# Reshaping a nanobody against ribosomal protein bS6

The target was small ribosomal subunit protein bS6 from Tropheryma whipplei.

Target sequence: MLGSPLREYELLVSLGSEFEPEAESRVRSLFTPVEPEGVTVKHLDVLGIRKFAYEIKGRNDGVCVVVRFLANAGSIAEIGRQMRLTEDVIRTKLLRVGRK

Starting nanobody, numbered sequentially along the chain: EVQLVESGGGLVQAGGFLRLSCELRGSDADLLGMAWFRQAPGKEREFVAGMTLDGDTPEFVKGRFTISRDNAKSTVYLQMSSLKPEDTAIYFCARTDDFLFTKSHRDFDYWGRGTQVTVSS

The predicted pose of the binder on its target:
């Protein structure tokens, strides 16, 4: 689809807790392949270690990172593919900013 | 807010087919990670088929059930063929906001109320 509108998103990414010292750089590297396709990272914030409501991949917690970015629909799909290629990422949650 | 509404269930003879629909309604009706689960009496809810946002389609009953989507209608479908009595169950549509969903129902945040499929011999 040509000309899909850019929308603002918030993505919560949880990495294994052992990656806390490198959390920012690891998450930023997941966006590097998609930035040439029009993805613009506006803000990246490391929230620290959080407990999950249930065990995920043998883990009860993870280091949580929030990324705010602009993207179109095709780029969102590619971001999802990037997240699935690494074993560092335990969990994600995507939210479209400004949806009423 | 998003509501998932299943339809298309019913009674069908073995060897028959059905097409289930799941329409997303509400202010947050985007199709994201979508899946169908089913639950027969006395059994645990089990994964039937799913579709990631980027189009990967893991399936449980490979070859007989096909998942598809229509983004313009905010609708996901389950095409069921060669139905067998053991396919009798309530079928649920589910959505997750997670790119990394598995076949576990715990990965899904939003659920419909289900539609009954009954396959007679």
């Amino acid at each position: 689809m040509l000309g899909s509108p850019l929308r603002e998103y918030e993505l919560l990414v949880s990495l294994g807790s052992e990656f806390e010292p490198e959390a920012e750089s690891r998450v930023r590297s997941l966006f590097t392949p998609v930035e040439p396709e029009g993805v613009t990272v506006k803000h990246l914030d490391v929230l620290g270690i959080r407990k999950f409501a249930y065990e995920i991949k043998g883990r009860n917690d993870g280091v949580c990172v929030v990324v705010r970015f602009l993207a179109n629909a095709g780029s969102i799909a590619e971001i999802g593919r990037q997240m699935r290629l690494t074993e560092d990422v335990i969990r994600t949650k995507l939210l479209r900013v400004g949806r009423k | 807010e998003v509501q998932l509404v299943e339809s298309g269930g019913g009674l069908v003879q073995a060897g028959g087919f059905l097409r289930l629909s799941c329409e997303l309604r509400g202010s947050d009706a985007d199709l994201l990670g979508m899946a169908w689960f089913r639950q027969a009496p006395g059994k645990e809810r089990e994964f039937v088929a799913g579709m990631t946002l980027d189009g990967d389609t893991p399936e449980f009953v490979k070859g007989r059930f096909t998942i598809s989507r229509d983004n313009a209608k905010s609708t996901v479908y389950l095409q069921m063929s060669s139905l067998k009595p053991e396919d009798t169950a309530i079928y649920f549509c589910a959505r997750t906001d997670d790119f990394l969903f598995t076949k576990s129902h715990r990965d899904f945040d939003y659920w419909g109320r289900g539609t009954q499929v009954t396959v007679s011999s």

All structures and outcomes here were computed rather than measured, with each effect judged by comparing the scores of predicted interfaces.

## CDR3 and its neighbours on the target's sheet

The first mutant was D98N+R106K. The binder's Asp98 lay against target Arg91 and Thr92, hydrogen bonding to the threonine's backbone and side chain, while its Arg106 rested on target Tyr54. Computed binding went down sharply, and the starting design remained the baseline. The mutant could not be placed reliably on the target. Losing a negative charge beside Arg91 was a plausible cause, though either swap could have contributed.

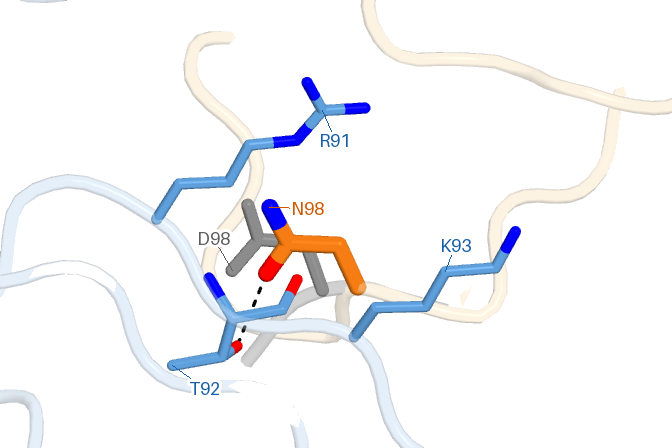
D98N beside target Arg91, Thr92 and Lys93, with the old side chain in gray, the new one in orange and target residues in blue. Here and below, any dashes link polar atoms that lie close in one sampled model; the discussion ignores those that don't recur across predictions.

In F99M+D107I, the binder gave up Phe99, which sat in a largely hydrophobic pocket formed by target Leu11, Ile76, Ile79, Gly80, Met83, Thr92 and Leu94, and Asp107, which grazed target Tyr54. The mutant was about level by the score and was not kept. Met99 reached most of the same pocket and added a backbone hydrogen bond to target Arg84, while Ile107 found no lasting partner. The pocket apparently did not require an aromatic ring.

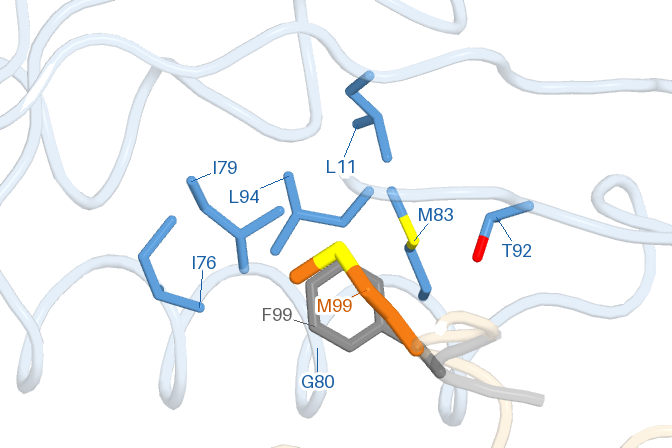
F99M among target Leu11, Ile76, Ile79, Gly80, Met83, Thr92 and Leu94.

D30W+L53Y+D98A+R106W altered all three binding loops. Besides Asp98 and Arg106, it replaced the binder's Asp30, which brushed target Arg96, and Leu53, which leaned on target Ile76 and Ala77. It was predicted to bind far more weakly. No dependable pose emerged, so the loss of the Asp98 hydrogen bonds could not be separated from possible crowding by the new rings.

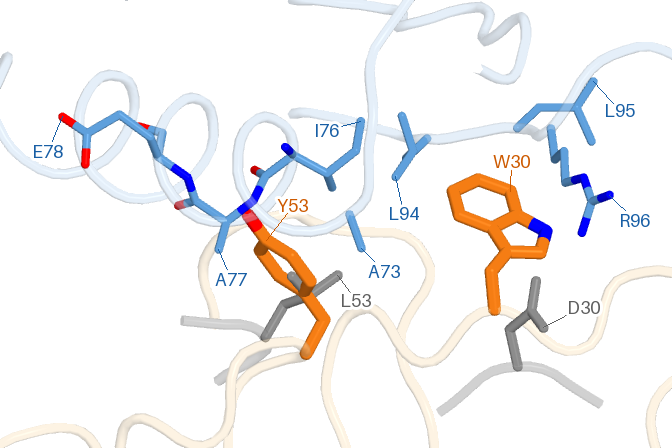
D30W and L53Y laid onto the baseline's pose, near target Ile76, Ala77, Leu94 and Arg96.

D30W+F99H paired the same swap near target Arg96 with a replacement for the pocket-filling phenylalanine. By the score it was much inferior, and its position on the target was uncertain. Histidine is aromatic but polar, and burying it among greasy side chains may have been costly, although the binder's Trp30 could share the blame.

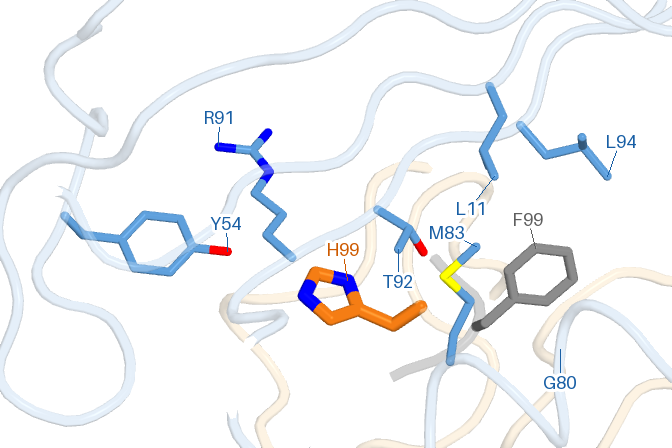
F99H laid onto the baseline's pose, with target Leu11, Gly80, Met83, Thr92 and Leu94.

Next came D97L+F101M. The binder's Asp97 formed a backbone-to-backbone hydrogen bond with target Leu94, and its Phe101 had no consistent contact. Computed binding went up, and both swaps entered the baseline. Leu97 kept the hydrogen bond, which needs no particular side chain, and Met101 was no more engaged than its predecessor. These contacts did not explain the gain.

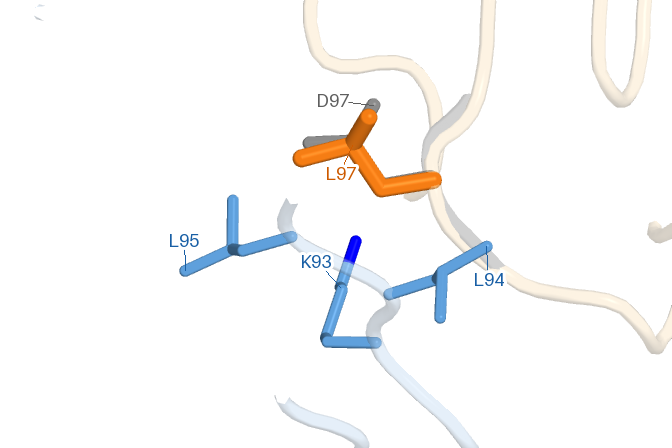
D97L alongside target Lys93, Leu94 and Leu95.

L32M+D98Q changed the binder's Leu32, in glancing contact with target Leu94, and Asp98, still bonded to target Thr92. This mutant was predicted to bind much more weakly than the new baseline, and it had no convincing pose. Glutamine, like asparagine, can form hydrogen bonds but carries no charge, so suspicion again fell on removing the acid beside target Arg91.

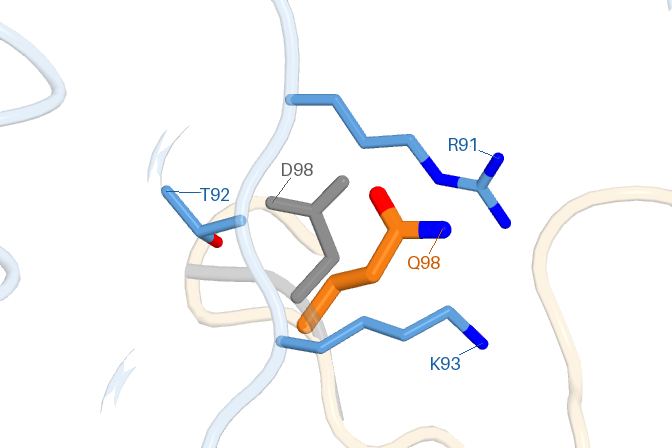
D98Q next to target Arg91, Thr92 and Lys93.

## CDR2, the helix and the adjoining pocket

L53V+D56S+F99L+H105S shortened several binder side chains. Leu53 touched Ile76 and Ala77 on the target's helix, Asp56 formed a salt bridge with target Arg84 in this baseline, Phe99 filled the pocket, and His105 had no regular partner. The mutant was superior by the score, and all four swaps were carried forward.

Val53 preserved the helix contacts, whereas Ser56 only skimmed Arg84. Leu99 nestled against target Leu11, Ile79, Gly80 and Leu94 and retained the backbone hydrogen bond to Thr92. Smaller aliphatic side chains seemed sufficient for both helix and pocket, but no single swap could be credited.

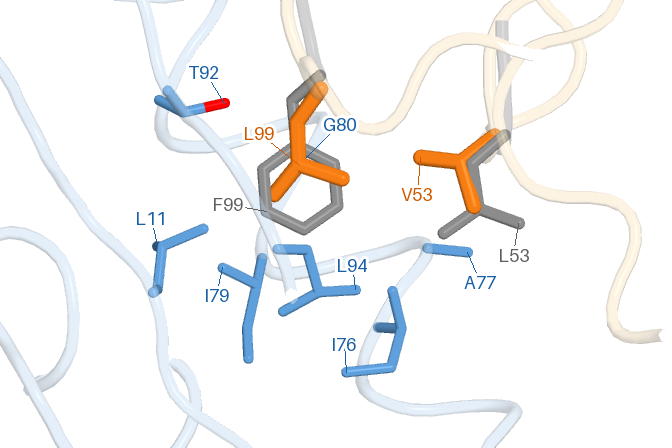
F99L and L53V with target Leu11, Ile76, Ala77, Ile79, Gly80, Thr92 and Leu94.

G33T+P58K replaced the binder's Gly33 and Pro58, neither of which touched the target consistently. It was predicted to bind more tightly and became the baseline. The new residues made no stable contact either, but the binder's Ser56 now settled against target Arg84. Glycine and proline strongly influence backbone shape, so an indirect adjustment of the loops was one possible explanation.

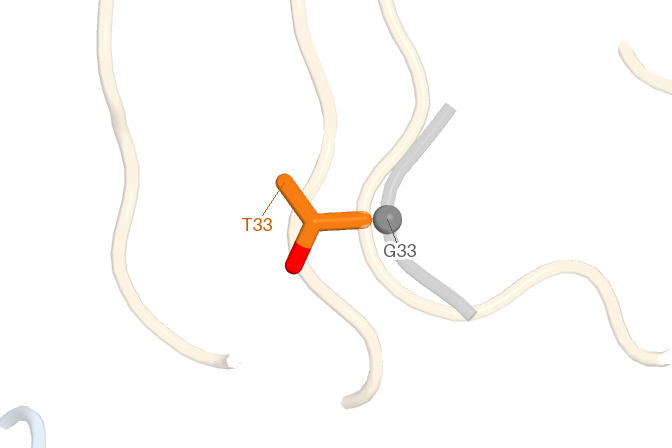
G33T on the binder, with no target residue close enough to be drawn.

## CDR1 and the edges of the interface

D30R+R106E reversed two binder charges. Asp30 by now formed a salt bridge with target Arg7, and Arg106 lay on target Tyr54. Computed binding went down. Arg30 had only faint contact with target Tyr9, Leu94 and Arg96, and the binder's Val53 slipped off target Ile76. Because Glu106 still rested on Tyr54 and hydrogen bonded to it through the backbone, the likelier culprit was the positive charge at position 30, near the target's arginines.

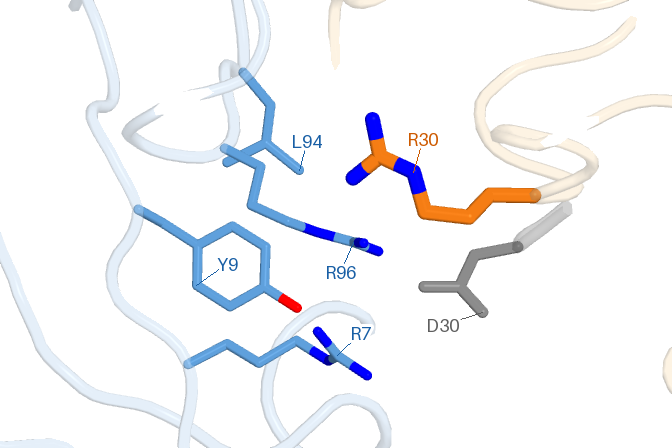
D30R near target Arg7, Tyr9, Leu94 and Arg96.

V53W+D54Y+S56Q+L97K enlarged the CDR2 residues facing the helix. The binder's Val53 met target Ile76 and Ala77, Asp54 touched target Arg81 and formed a salt bridge with Arg84, and Ser56 also lay against Arg84. In CDR3, Leu97 now leaned on target Lys93. The result was far inferior by the score, with no trustworthy pose. Bulk against the helix, the missing acid and a lysine beside Lys93 were all possible causes.

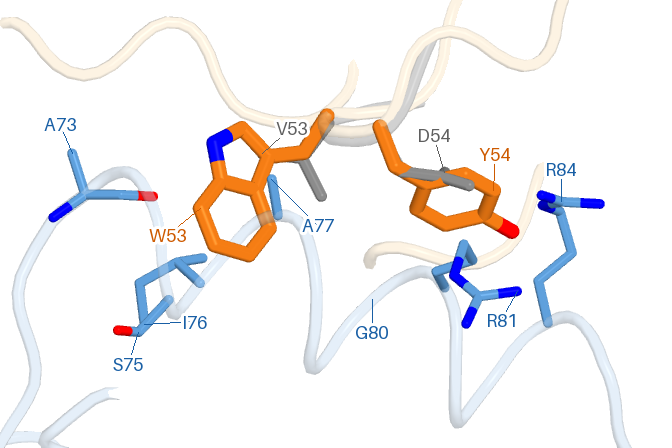
V53W and D54Y laid onto the baseline's pose, against target Ile76, Ala77, Gly80, Arg81 and Arg84.

S27N+L32R+D54N+L97F also replaced the binder's Asp54 and Leu97, along with Ser27, which grazed target Arg96, and Leu32, which brushed target Ile76 and Leu94. Computed binding went down steeply, and the model could not settle on a complex. Asn54 would keep the size of aspartate without its charge, while Arg32 would bring a charge to a hydrophobic patch. Either might have hurt, as might the other swaps.

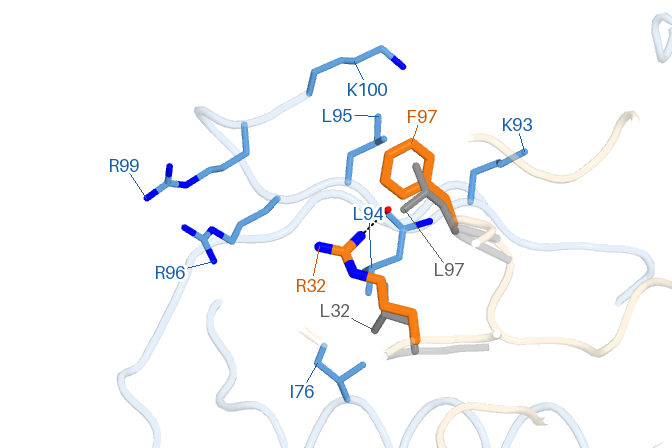
L97F and L32R with target Ile76, Lys93, Leu94, Leu95 and Arg96.

L32V+T102P trimmed that lightly engaged Leu32 and replaced the binder's Thr102, which had no persistent contact. Predicted binding was essentially unchanged, so the baseline stood. Neither new residue engaged the target, but other contacts shifted. The binder's Asp28 gained a salt bridge to target Arg96, and its Leu31 met target Tyr9 and Ile76. Meanwhile Asp30 lost its bridge to target Arg7, and Asp98 its packing against target Arg91. The gains and losses may have cancelled out.

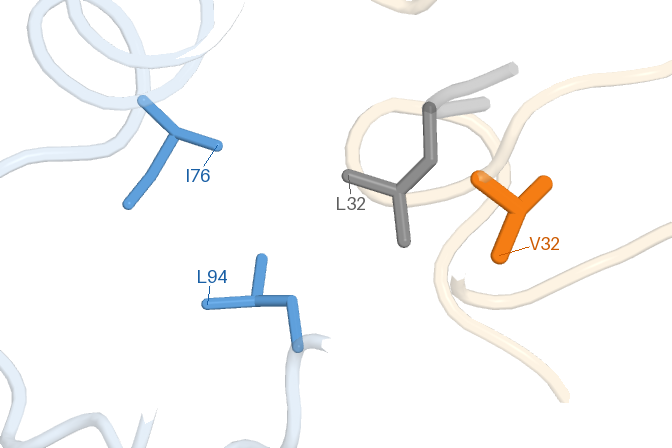
L32V beside target Ile76 and Leu94.

## CDR3 beside target Thr92 and Tyr54

D98E+Y110N lengthened the acid lying against target Arg91 and Thr92 and replaced the binder's Tyr110, which lacked a steady partner. The mutant roughly tied with the baseline by the score and was not adopted. Glu98 reproduced the packing and hydrogen bonds of aspartate, and Asn110 stayed unengaged. Set beside the asparagine, alanine and glutamine mutants, this suggested that charge mattered more than length at position 98, although each of those carried other swaps.

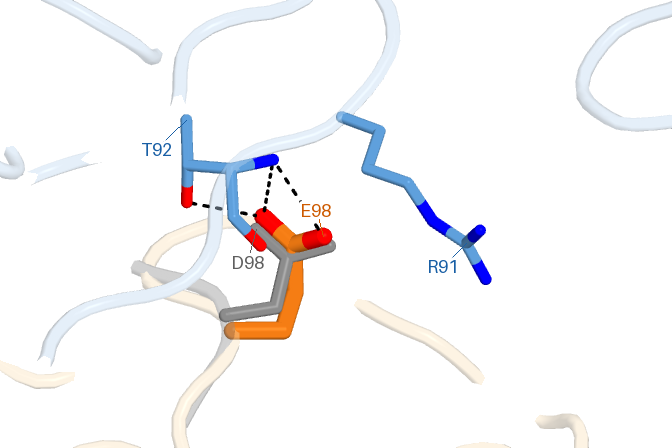
D98E against target Arg91 and Thr92.

D107S+Y110A removed the same tyrosine along with the binder's Asp107, which in this baseline lay against target Tyr54 and hydrogen bonded to it. Computed binding hardly moved, and the baseline was retained. Ser107 kept a hydrogen bond without the packing, and Ala110 made no lasting contact. A small hydroxyl appeared to be an adequate partner for the target's tyrosine.

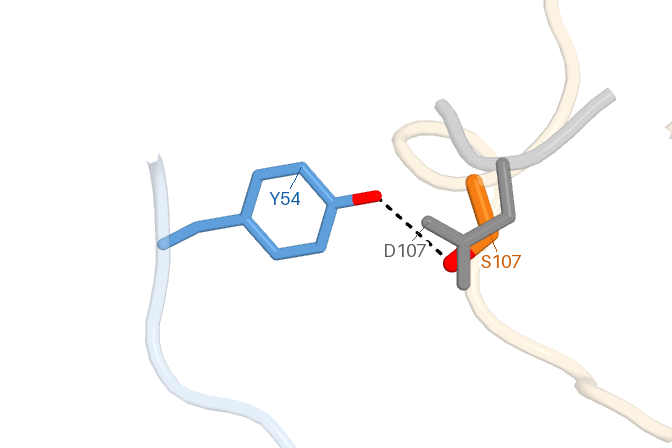
D107S next to target Tyr54.

## CDR1 and CDR2 opposite the target's arginines

D30N+D54E+D109R+Y110N altered the binder's Asp30 and Asp54, paired with target Arg7 and Arg84 respectively, plus the unengaged Asp109 and Tyr110. This mutant was predicted to bind more weakly. Glu54 held on to Arg84 and Arg81 and also reached target Ala77, but Asn30 lost its partner and Asn110 found none. Arg109 sat close to the similarly charged target Lys93. The broken salt bridge and the new repulsion were the most likely costs.

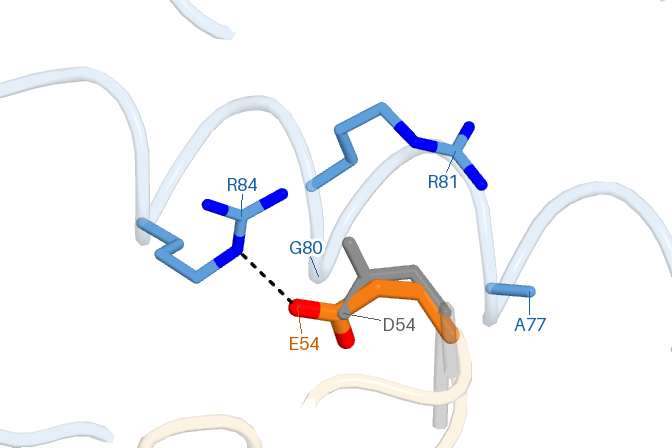
D54E with target Ala77, Gly80, Arg81 and Arg84.

In D28Y+D30S+L99N+D107R, the outgoing binder residues were Asp28 and Asp30, bridged to target Arg99 and Arg7, Leu99 in the pocket, and Asp107 on target Tyr54. Computed binding went down by a wide margin, leaving no reliable pose to inspect. A polar amide probably suited the pocket poorly, and stripping acids from loops that faced a basic surface may have added to the damage.

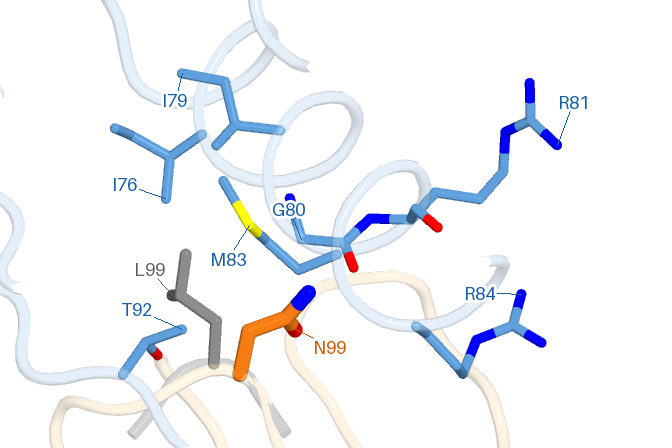
L99N laid onto the baseline's pose, among target Ile76, Ile79, Gly80, Met83, Arg84 and Thr92.

D28E+D54G lengthened the acid paired with target Arg99 and removed the side chain that engaged target Arg81 and Arg84. It proved greatly inferior by the score. Both salt bridges vanished: Glu28 merely brushed target Arg96 and Lys100, and Gly54 scarcely reached target Ala77 and Arg84. The binder's Ser56 also left Arg84, which instead met the binder's Thr52 and the backbone of Leu99. Those neutral contacts apparently could not replace the charge pairs, though the share of each swap was unresolved.

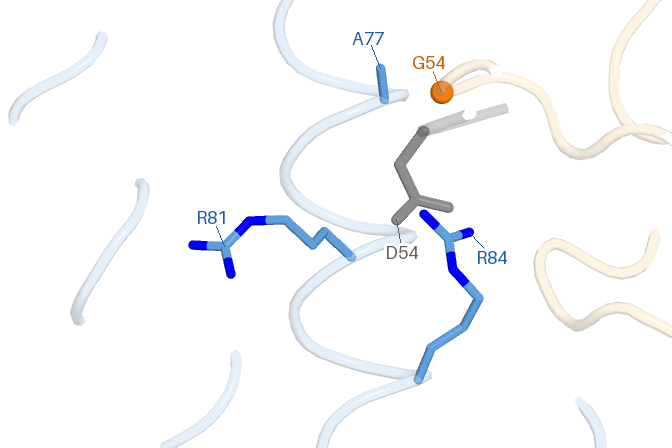
D54G near target Ala77, Arg81 and Arg84.

## The interface as a whole

The best design overall was the baseline reached with G33T+P58K, which carried G33T+L53V+D56S+P58K+D97L+F99L+F101M+H105S relative to the start. It was predicted to bind far more tightly than the starting nanobody, and its interface was modelled with confidence.

Final sequence: EVQLVESGGGLVQAGGFLRLSCELRGSDADLLTMAWFRQAPGKEREFVAGMTVDGSTKEFVKGRFTISRDNAKSTVYLQMSSLKPEDTAIYFCARTLDLLMTKSSRDFDYWGRGTQVTVSS

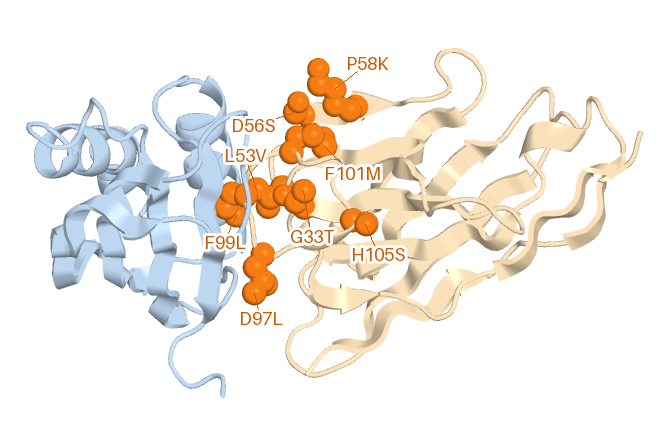
The whole final complex, with the target in pale blue, the binder in pale orange and side chains that differ from the start as orange spheres.

The predictions favored an interface built around binder positions 97 to 100. Leu97 bonded through its backbone to target Leu94, and an acid at 98, either aspartate or glutamate, engaged target Arg91 and Thr92. Position 99 called for a hydrophobic side chain, with leucine, phenylalanine and methionine all accommodated in the pocket. Leu100, which was never varied, covered target Met83, Arg84, Val89 and Arg91.

Around that core, they favored a compact aliphatic residue at binder position 53, an acid at 54 facing target Arg84, and aspartates at 28 and 30 facing target Arg99 and Arg7. Binder positions 106 and 107 touched target Tyr54, with 107 appearing fairly tolerant. Since every mutant combined swaps, the warnings were inferences too: for tighter predicted binding, avoid neutral residues at 54 or 98, polar ones at 99, large rings at 53, and new positive charges close to the target's arginines and Lys93.